Scientist: How does a small binder grip a site that mixes exposed backbone, oily side chains and charges? The target is a YhcH/YjgK/YiaL family protein.

Target sequence: MIIDKLENLKMYTVLNPRIALVCKFVETHSLIDLPVGRHLIDGENVYVNIDLVKGKQREDAVLEYHHKMMDIAIPLTSEEEYGYTPVAELPSVDFDVQKDFAKVEGVSCQTFLTCKLGNMVICLPQDGHAPGICESAELKKAIFKVAMY

Starting minibinder: MTAWELANRVGEKMVAEGKIDDFIASALVLDEDDPDDMPVYIVLIKNGKKKEIQYTREELEEMLQ

This is the structural model for those sequences.
Amino acid sequence: MIIDKLENLKMYTVLNPRIALVCKFVETHSLIDLPVGRHLIDGENVYVNIDLVKGKQREDAVLEYHHKMMDIAIPLTSEEEYGYTPVAELPSVDFDVQKDFAKVEGVSCQTFLTCKLGNMVICLPQDGHAPGICESAELKKAIFKVAMY
Amino acid sequence: MTAWELANRVGEKMVAEGKIDDFIASALVLDEDDPDDMPVYIVLIKNGKKKEIQYTREELEEMLQ
Repeated sequence: MIIDKLENLKMYTVLNPRIALVCKFVETHSLIDLPVGRHLIDGENVYVNIDLVKGKQREDAVLEYHHKMMDIAIPLTSEEEYGYTPVAELPSVDFDVQKDFAKVEGVSCQTFLTCKLGNMVICLPQDGHAPGICESAELKKAIFKVAMY
Repeated sequence: MTAWELANRVGEKMVAEGKIDDFIASALVLDEDDPDDMPVYIVLIKNGKKKEIQYTREELEEMLQ
């Protein structure tokens, strides 16, 4: 799991060449001004979910992971904390192929990382992550979904 | 052809005609059961300046004729 300044996102194109399109979208749009919903950028291969979520406490955070897509998450209104545990250390659960995720309840996060405003989080398929930890009752964020293959 | 694909062809045509330097197209999903009913947005880039324009499918089709 990677946390860095959003301005450095272009350095991670070595992980996935489709990240270049995410960089172009970020440079050409005001993400905070986008309407809530799913915005297609390259069909099902690159899209962004603009979400408005209720902040949760660490105790309520739930680990999840994906197989097809990587995440590039950008908090827009307040800093967000991410819980982290490698998928290899998680118990086996049913994977939802249609929604491309698994949810792992009742498991503590190994560590917590803070993503400040102006930063982004990269979650790869091996990264069990628990998003949405924040003190604000309302958090607007952008979640880019980028196909790994 | 999806509205997003149509928008990309319009943008490519505008670049080829020298009207713009670059572009990026996106579409907002309103109804997952109707993928053709999606507003399409194109950010046009000319001399480092950007302008976002919303197009209907019909407008995009006319621009390719």

Colleague: Binder Ala27 and Val29 form backbone hydrogen bonds with target strand residues Leu40 and Arg38. Along the target's helix, binder Asp22 makes a salt bridge with Lys24, and binder Ile24 rests against Lys24, Phe25 and Thr28. All structures and binding outcomes here are computed, with no measurements behind them. Each trial modifies the best design so far, the reference.

Scientist: What happens with Trp4 to Tyr in the binder's first helix and Ala25 to Phe in its first strand?

Colleague: Predicted binding is far weaker, so the reference stays. Trp4 originally contacts target Ile41 and Asp42, while Ala25 grazes target Leu40 and Ile41. The variant cannot be placed reliably, leaving the cause unclear.

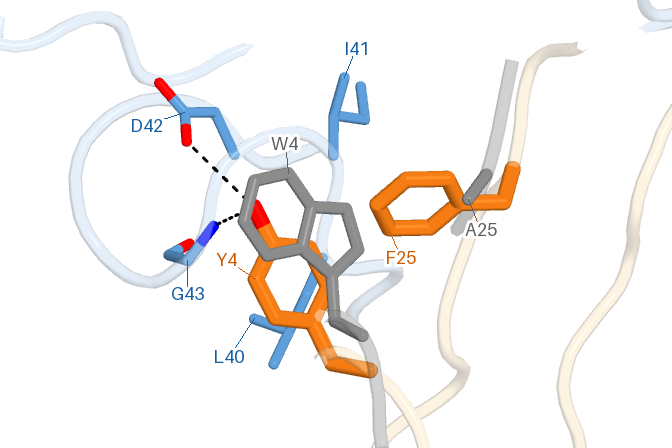
Trp4 to Tyr and Ala25 to Phe near target Leu40 and Ile41, with old side chains gray, new ones orange and target residues blue. Only one of the repeated predictions is pictured each time, with dashes for its possible hydrogen bonds; the text counts only contacts that most of the models share.

Scientist: And Lys50 to Thr with Glu52 to Lys, in the third strand?

Colleague: These are expected to help, and become the reference. Position 50 largely releases target Thr28, which binder Val43 takes over from Ile24. Lys52 lies against target His29, which glutamate only brushed. Lysine's longer hydrocarbon stem may suit that ring, though neither substitution is tested alone.

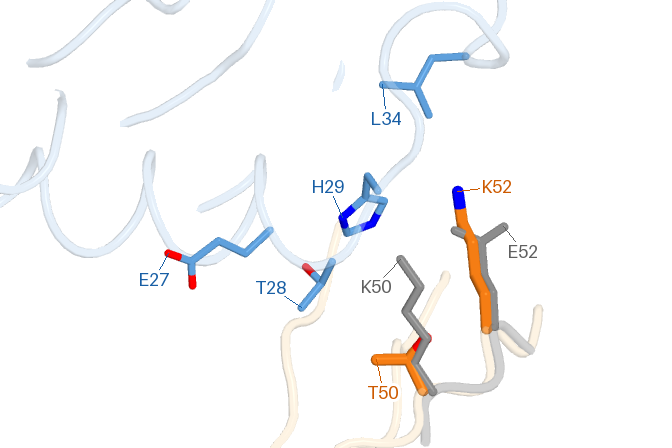
Lys50 to Thr and Glu52 to Lys near target Thr28 and His29.

Scientist: What about Trp4 to Phe with first-strand Phe23 to Trp?

Colleague: Predicted binding is essentially unchanged, and neither is kept. Phe4 lacks the ring NH that bonds to target Ile41's backbone, but adds contact with target Leu40. Position 23 still bonds to target Lys24 through its backbone, which may explain why another ring is tolerated.

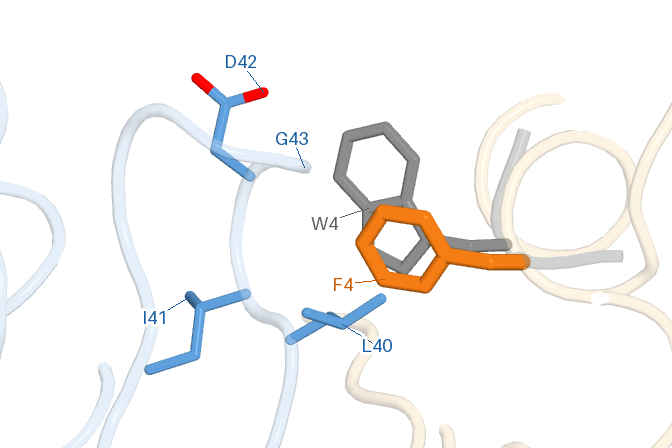
Trp4 to Phe near target Leu40, Ile41 and Asp42.

Scientist: How about Ala25 to Tyr with second-strand Val43 to His?

Colleague: The predicted effect is negative, so both are dropped. Tyr25 adds a hydrogen bond to target Gly43, and His43 bonds to target Thr28 and His29, where valine simply packed. However, binder Trp4 shifts from target Ile41 and Asp42 to Leu40 and Gly43. The new bonds may not repay that rearrangement and the cost of shedding water.

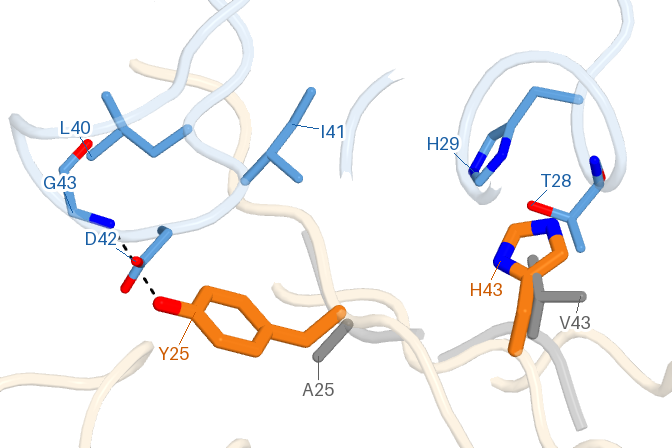
Val43 to His and Ala25 to Tyr near target Thr28, His29, Ile41 and Gly43.

Scientist: What follows from Phe23 to Tyr and Ile24 to Lys, both in the first strand?

Colleague: They are predicted to impair binding severely and are discarded. Ile24 had nestled against target Leu21, Lys24 and Phe25; now no dependable arrangement emerges. A positive charge may be unwelcome beside oily residues and the target's own lysine.

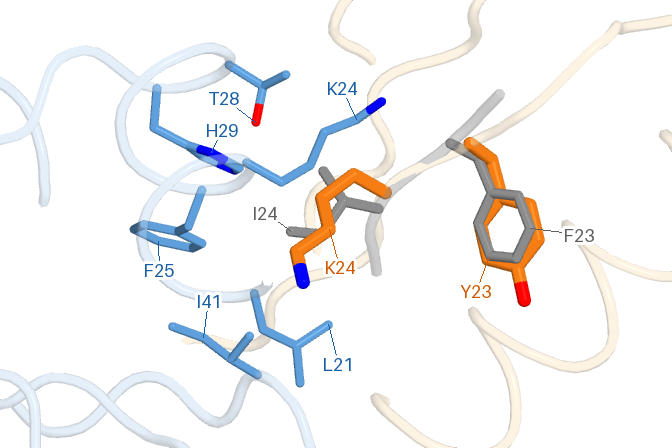
Ile24 to Lys and Phe23 to Tyr near target Leu21, Lys24 and Phe25.

Scientist: And first-strand Ser26 to Gln, with Glu32 to Tyr in a loop?

Colleague: Predicted binding is weaker, and the reference stands. Where serine made only glancing contact, Gln26 meets target Phe25 and hydrogen-bonds to His29. But binder Lys52 loses that histidine, and Tyr32 cannot keep glutamate's salt bridge with target Arg38. Either loss could outweigh the gain.

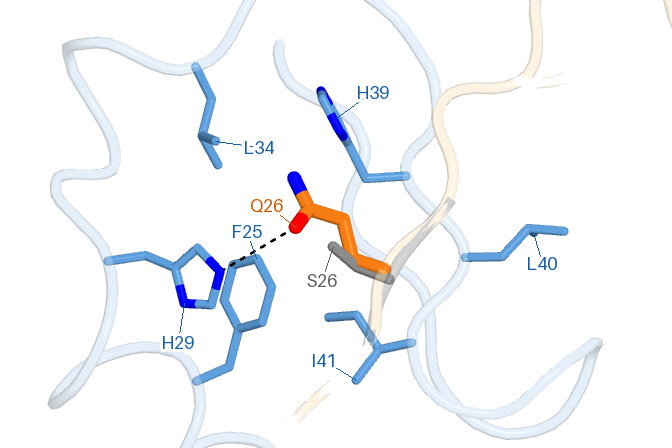
Ser26 to Gln near target Phe25 and His29.

Scientist: What does Ser26 to Trp do alongside Leu28 to Val, on the same strand?

Colleague: That pair is expected to hurt greatly and is rejected. Trp26 spreads across target Phe25, His29, His39 and Ile41, while binder Val43 and Lys52 lose target His29. The shorter Val28 keeps target His39 but loses Gly37. The bulky ring may be displacing useful neighbors.

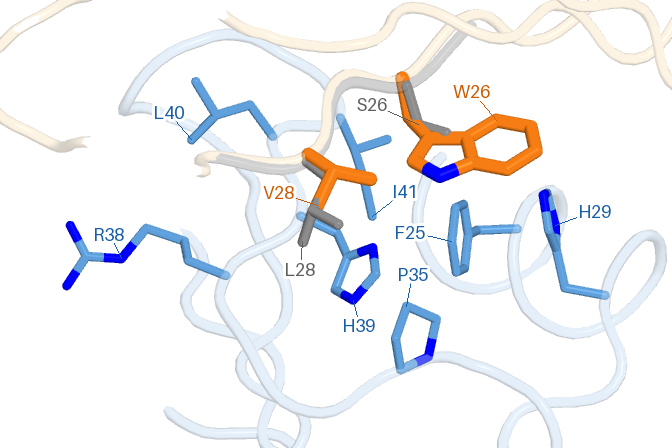
Ser26 to Trp and Leu28 to Val near target Phe25, His29 and His39.

Scientist: Suppose the substitutions are Leu28 to Phe and Glu32 to Asp?

Colleague: The predicted effect is neutral, leaving the reference in place. Phe28 extends leucine's contacts to target Pro35 and Val36, while the shorter Asp32 loses the salt bridge with target Arg38. These might cancel, or both might matter little.

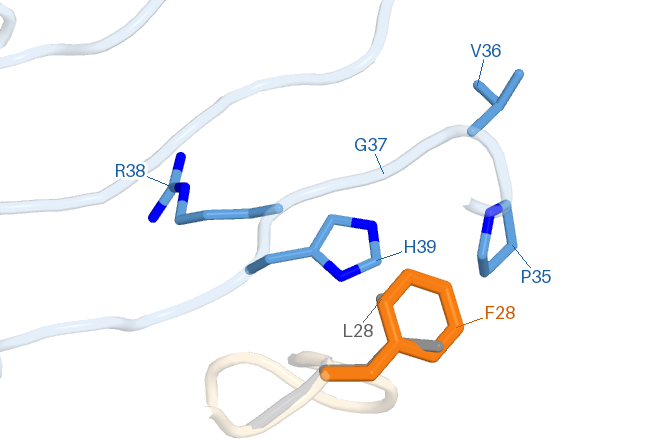
Leu28 to Phe near target Pro35, Val36, Gly37 and His39.

Scientist: What about Ile24 to Glu with Ser26 to Ile?

Colleague: Predicted binding stays about level, so neither carries forward. Glu24 trades oily contacts for hydrogen bonds to target Thr28 and the backbone of Phe25. Ile26 now covers target Phe25 and Ile41, perhaps compensating. Target His29 loses binder Val43 and Lys52 but gains a hydrogen bond from binder Tyr41.

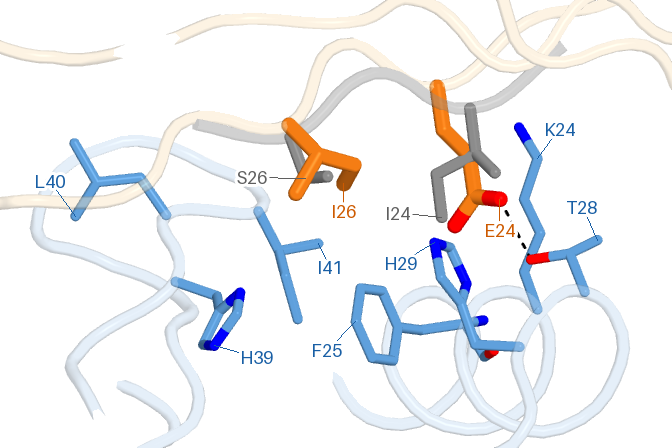
Ile24 to Glu and Ser26 to Ile near target Phe25, Thr28 and Ile41.

Scientist: And Ile24 to Phe with Ser26 to Thr?

Colleague: This trial is predicted to impair binding and is set aside. Phe24 leaves target Leu21 and reaches His29 and Ile41, while Thr26 settles against target Phe25. Binder Val43 and Lys52 lose target His29, and Trp4 loses its hydrogen bond, suggesting that the added bulk disturbs the fit.

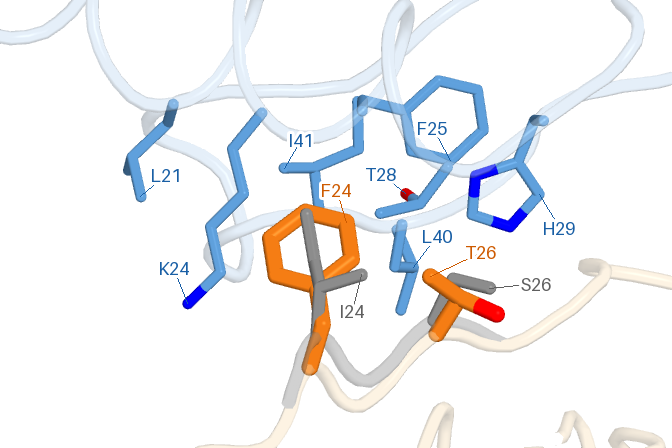
Ile24 to Phe and Ser26 to Thr near target Leu21, Phe25 and His29.

Scientist: How do Met38 to Glu and Pro39 to Asn fare in the binder's second strand?

Colleague: Predicted binding is stronger, making this the reference. The contacts do not explain it: Glu38 retains little of methionine's contact with target Leu40, position 39 has no lasting partner either way, and binder Trp4 loses its hydrogen bond to target Ile41. Replacing proline restores a backbone NH, which might suit the strand.

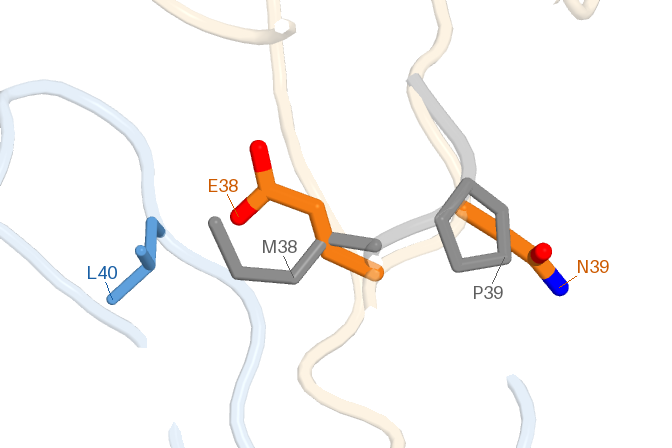
Met38 to Glu and Pro39 to Asn near target Leu40.

Scientist: What comes of Trp4 to Leu with Asp37 to Ala, in a binder loop?

Colleague: The predicted effect is positive, and both join the reference. Leu4 sits against target Leu40, whereas tryptophan lay on Ile41, Asp42 and Gly43. Binder Ile24 also regains target Thr28. Pairing two leucines plausibly buries oily surface, but Ala37 could contribute indirectly, although neither it nor aspartate holds a target contact.

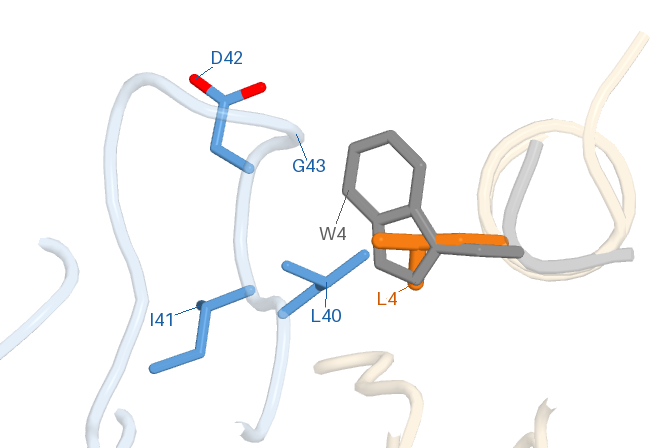
Trp4 to Leu near target Leu40, Ile41, Asp42 and Gly43.

Scientist: And first-strand Asp22 to Glu together with Leu28 to Phe?

Colleague: Little change in binding is expected, so the reference holds. Glu22 preserves the salt bridge with target Lys24 and adds packing there, and Phe28 adds target Val36. Possibly offsetting this, binder Glu32 loses its bridge to target Arg38, and binder Val43 loses target His29.

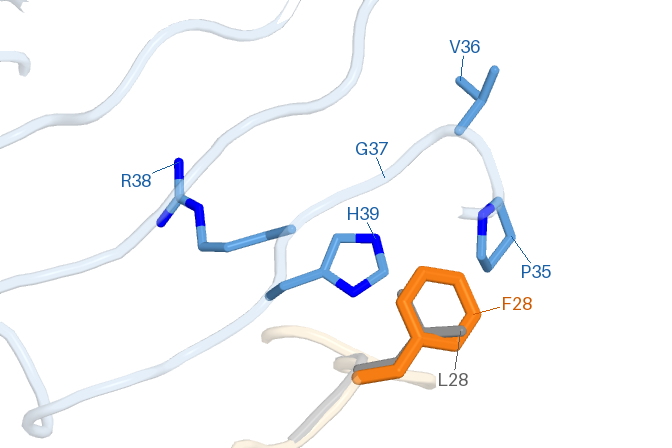
Leu28 to Phe beside the target stretch from Pro35 to His39.

Scientist: What about Ile24 to Phe with Ala27 to Trp, also in the first strand?

Colleague: Predicted binding is much weaker, and both are dropped. In the reference, Ile24 fits against the target helix and Ala27 pairs with target Leu40's backbone. Large rings might obstruct that close approach, but the variant yields no trustworthy structure to confirm it.

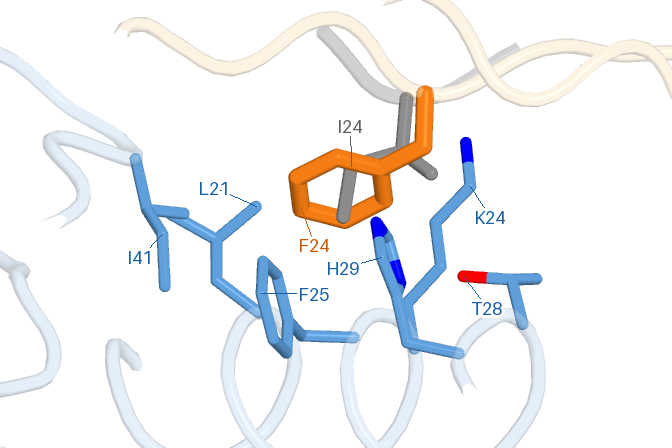
Ile24 to Phe near target Leu21, Lys24, Phe25 and Thr28.

Scientist: How does Ser26 to Trp go with Val43 to Tyr?

Colleague: They are expected to hurt badly, so neither stays. Trp26 presses against target Phe25 and His29, and Tyr43 keeps valine's partners. Yet binder Ile24, Leu28 and Lys52 lose target Leu21, Pro35 and His29, respectively. Both trials containing Trp26 suggest crowding, though neither isolates it.

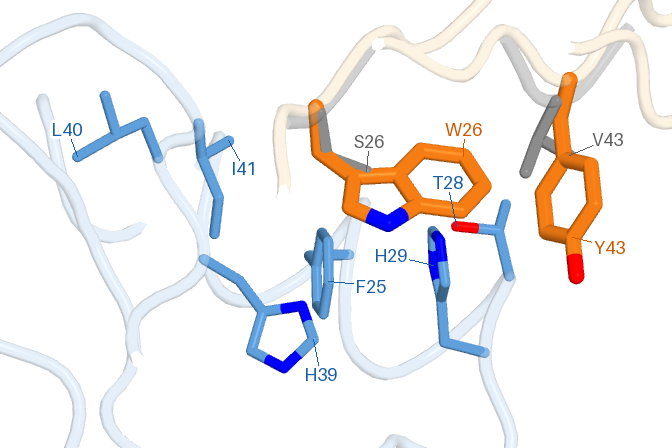
Ser26 to Trp and Val43 to Tyr near target Phe25, Thr28 and His29.

Scientist: And Phe23 to Ser with Ile24 to Val?

Colleague: The predicted effect is strongly negative, and the reference remains. Position 23 loses its backbone bond to target Lys24, and Val24 only skims the helix that isoleucine gripped. Binder Glu32 and Lys52 also lose their partners, suggesting that the smaller side chains let the whole binder shift.

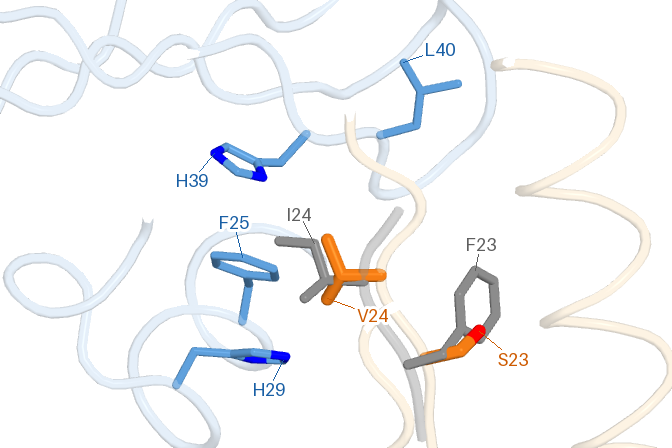
Ile24 to Val and Phe23 to Ser near target Phe25 and His29, with the old binder overlaid on the new pose.

Scientist: Which design comes out best overall?

Colleague: The one combining Trp4 to Leu, Asp37 to Ala, Met38 to Glu, Pro39 to Asn, Lys50 to Thr and Glu52 to Lys. Its predicted binding is far stronger than the starting design's, with a confidently modelled interface.

Its sequence: MTALELANRVGEKMVAEGKIDDFIASALVLDEDDPDAENVYIVLIKNGKTKKIQYTREELEEMLQ

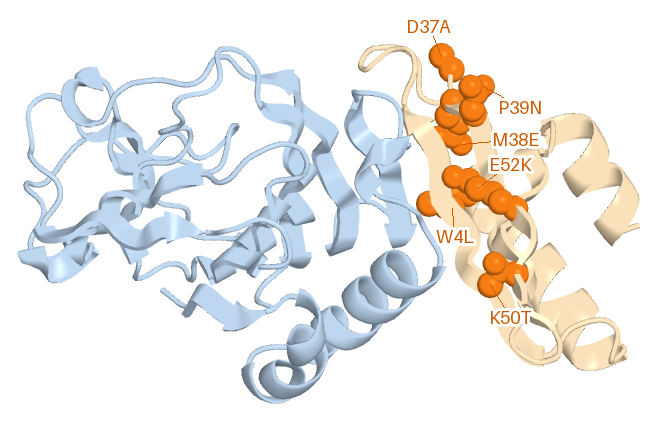
The whole complex, with the target pale blue, the binder pale orange and substituted side chains as orange spheres.

Scientist: So what does this target want from a binder?

Colleague: The predictions favor backbone pairing of binder Ala27 and Val29 with target Leu40 and Arg38. Around it, they favor oily side chains: binder Leu4 on target Leu40, and leucine or phenylalanine at binder position 28 beside target Pro35 and His39. Against the target helix, the preferred binder has Ile24, an aromatic residue at 23, compact Val43 and long Lys52. Acidic binder residues at 22 and 32 meet target Lys24 and Arg38, although the latter bridge can disappear without a net predicted penalty.

Serine remains the choice at binder position 26, with isoleucine tolerated alongside Glu24. The predictions disfavor combinations that put large rings at binder positions 24 through 27 or 43, place lysine at 24, or shrink 23 and 24 together. Because the substitutions come in pairs, these individual preferences remain inferences.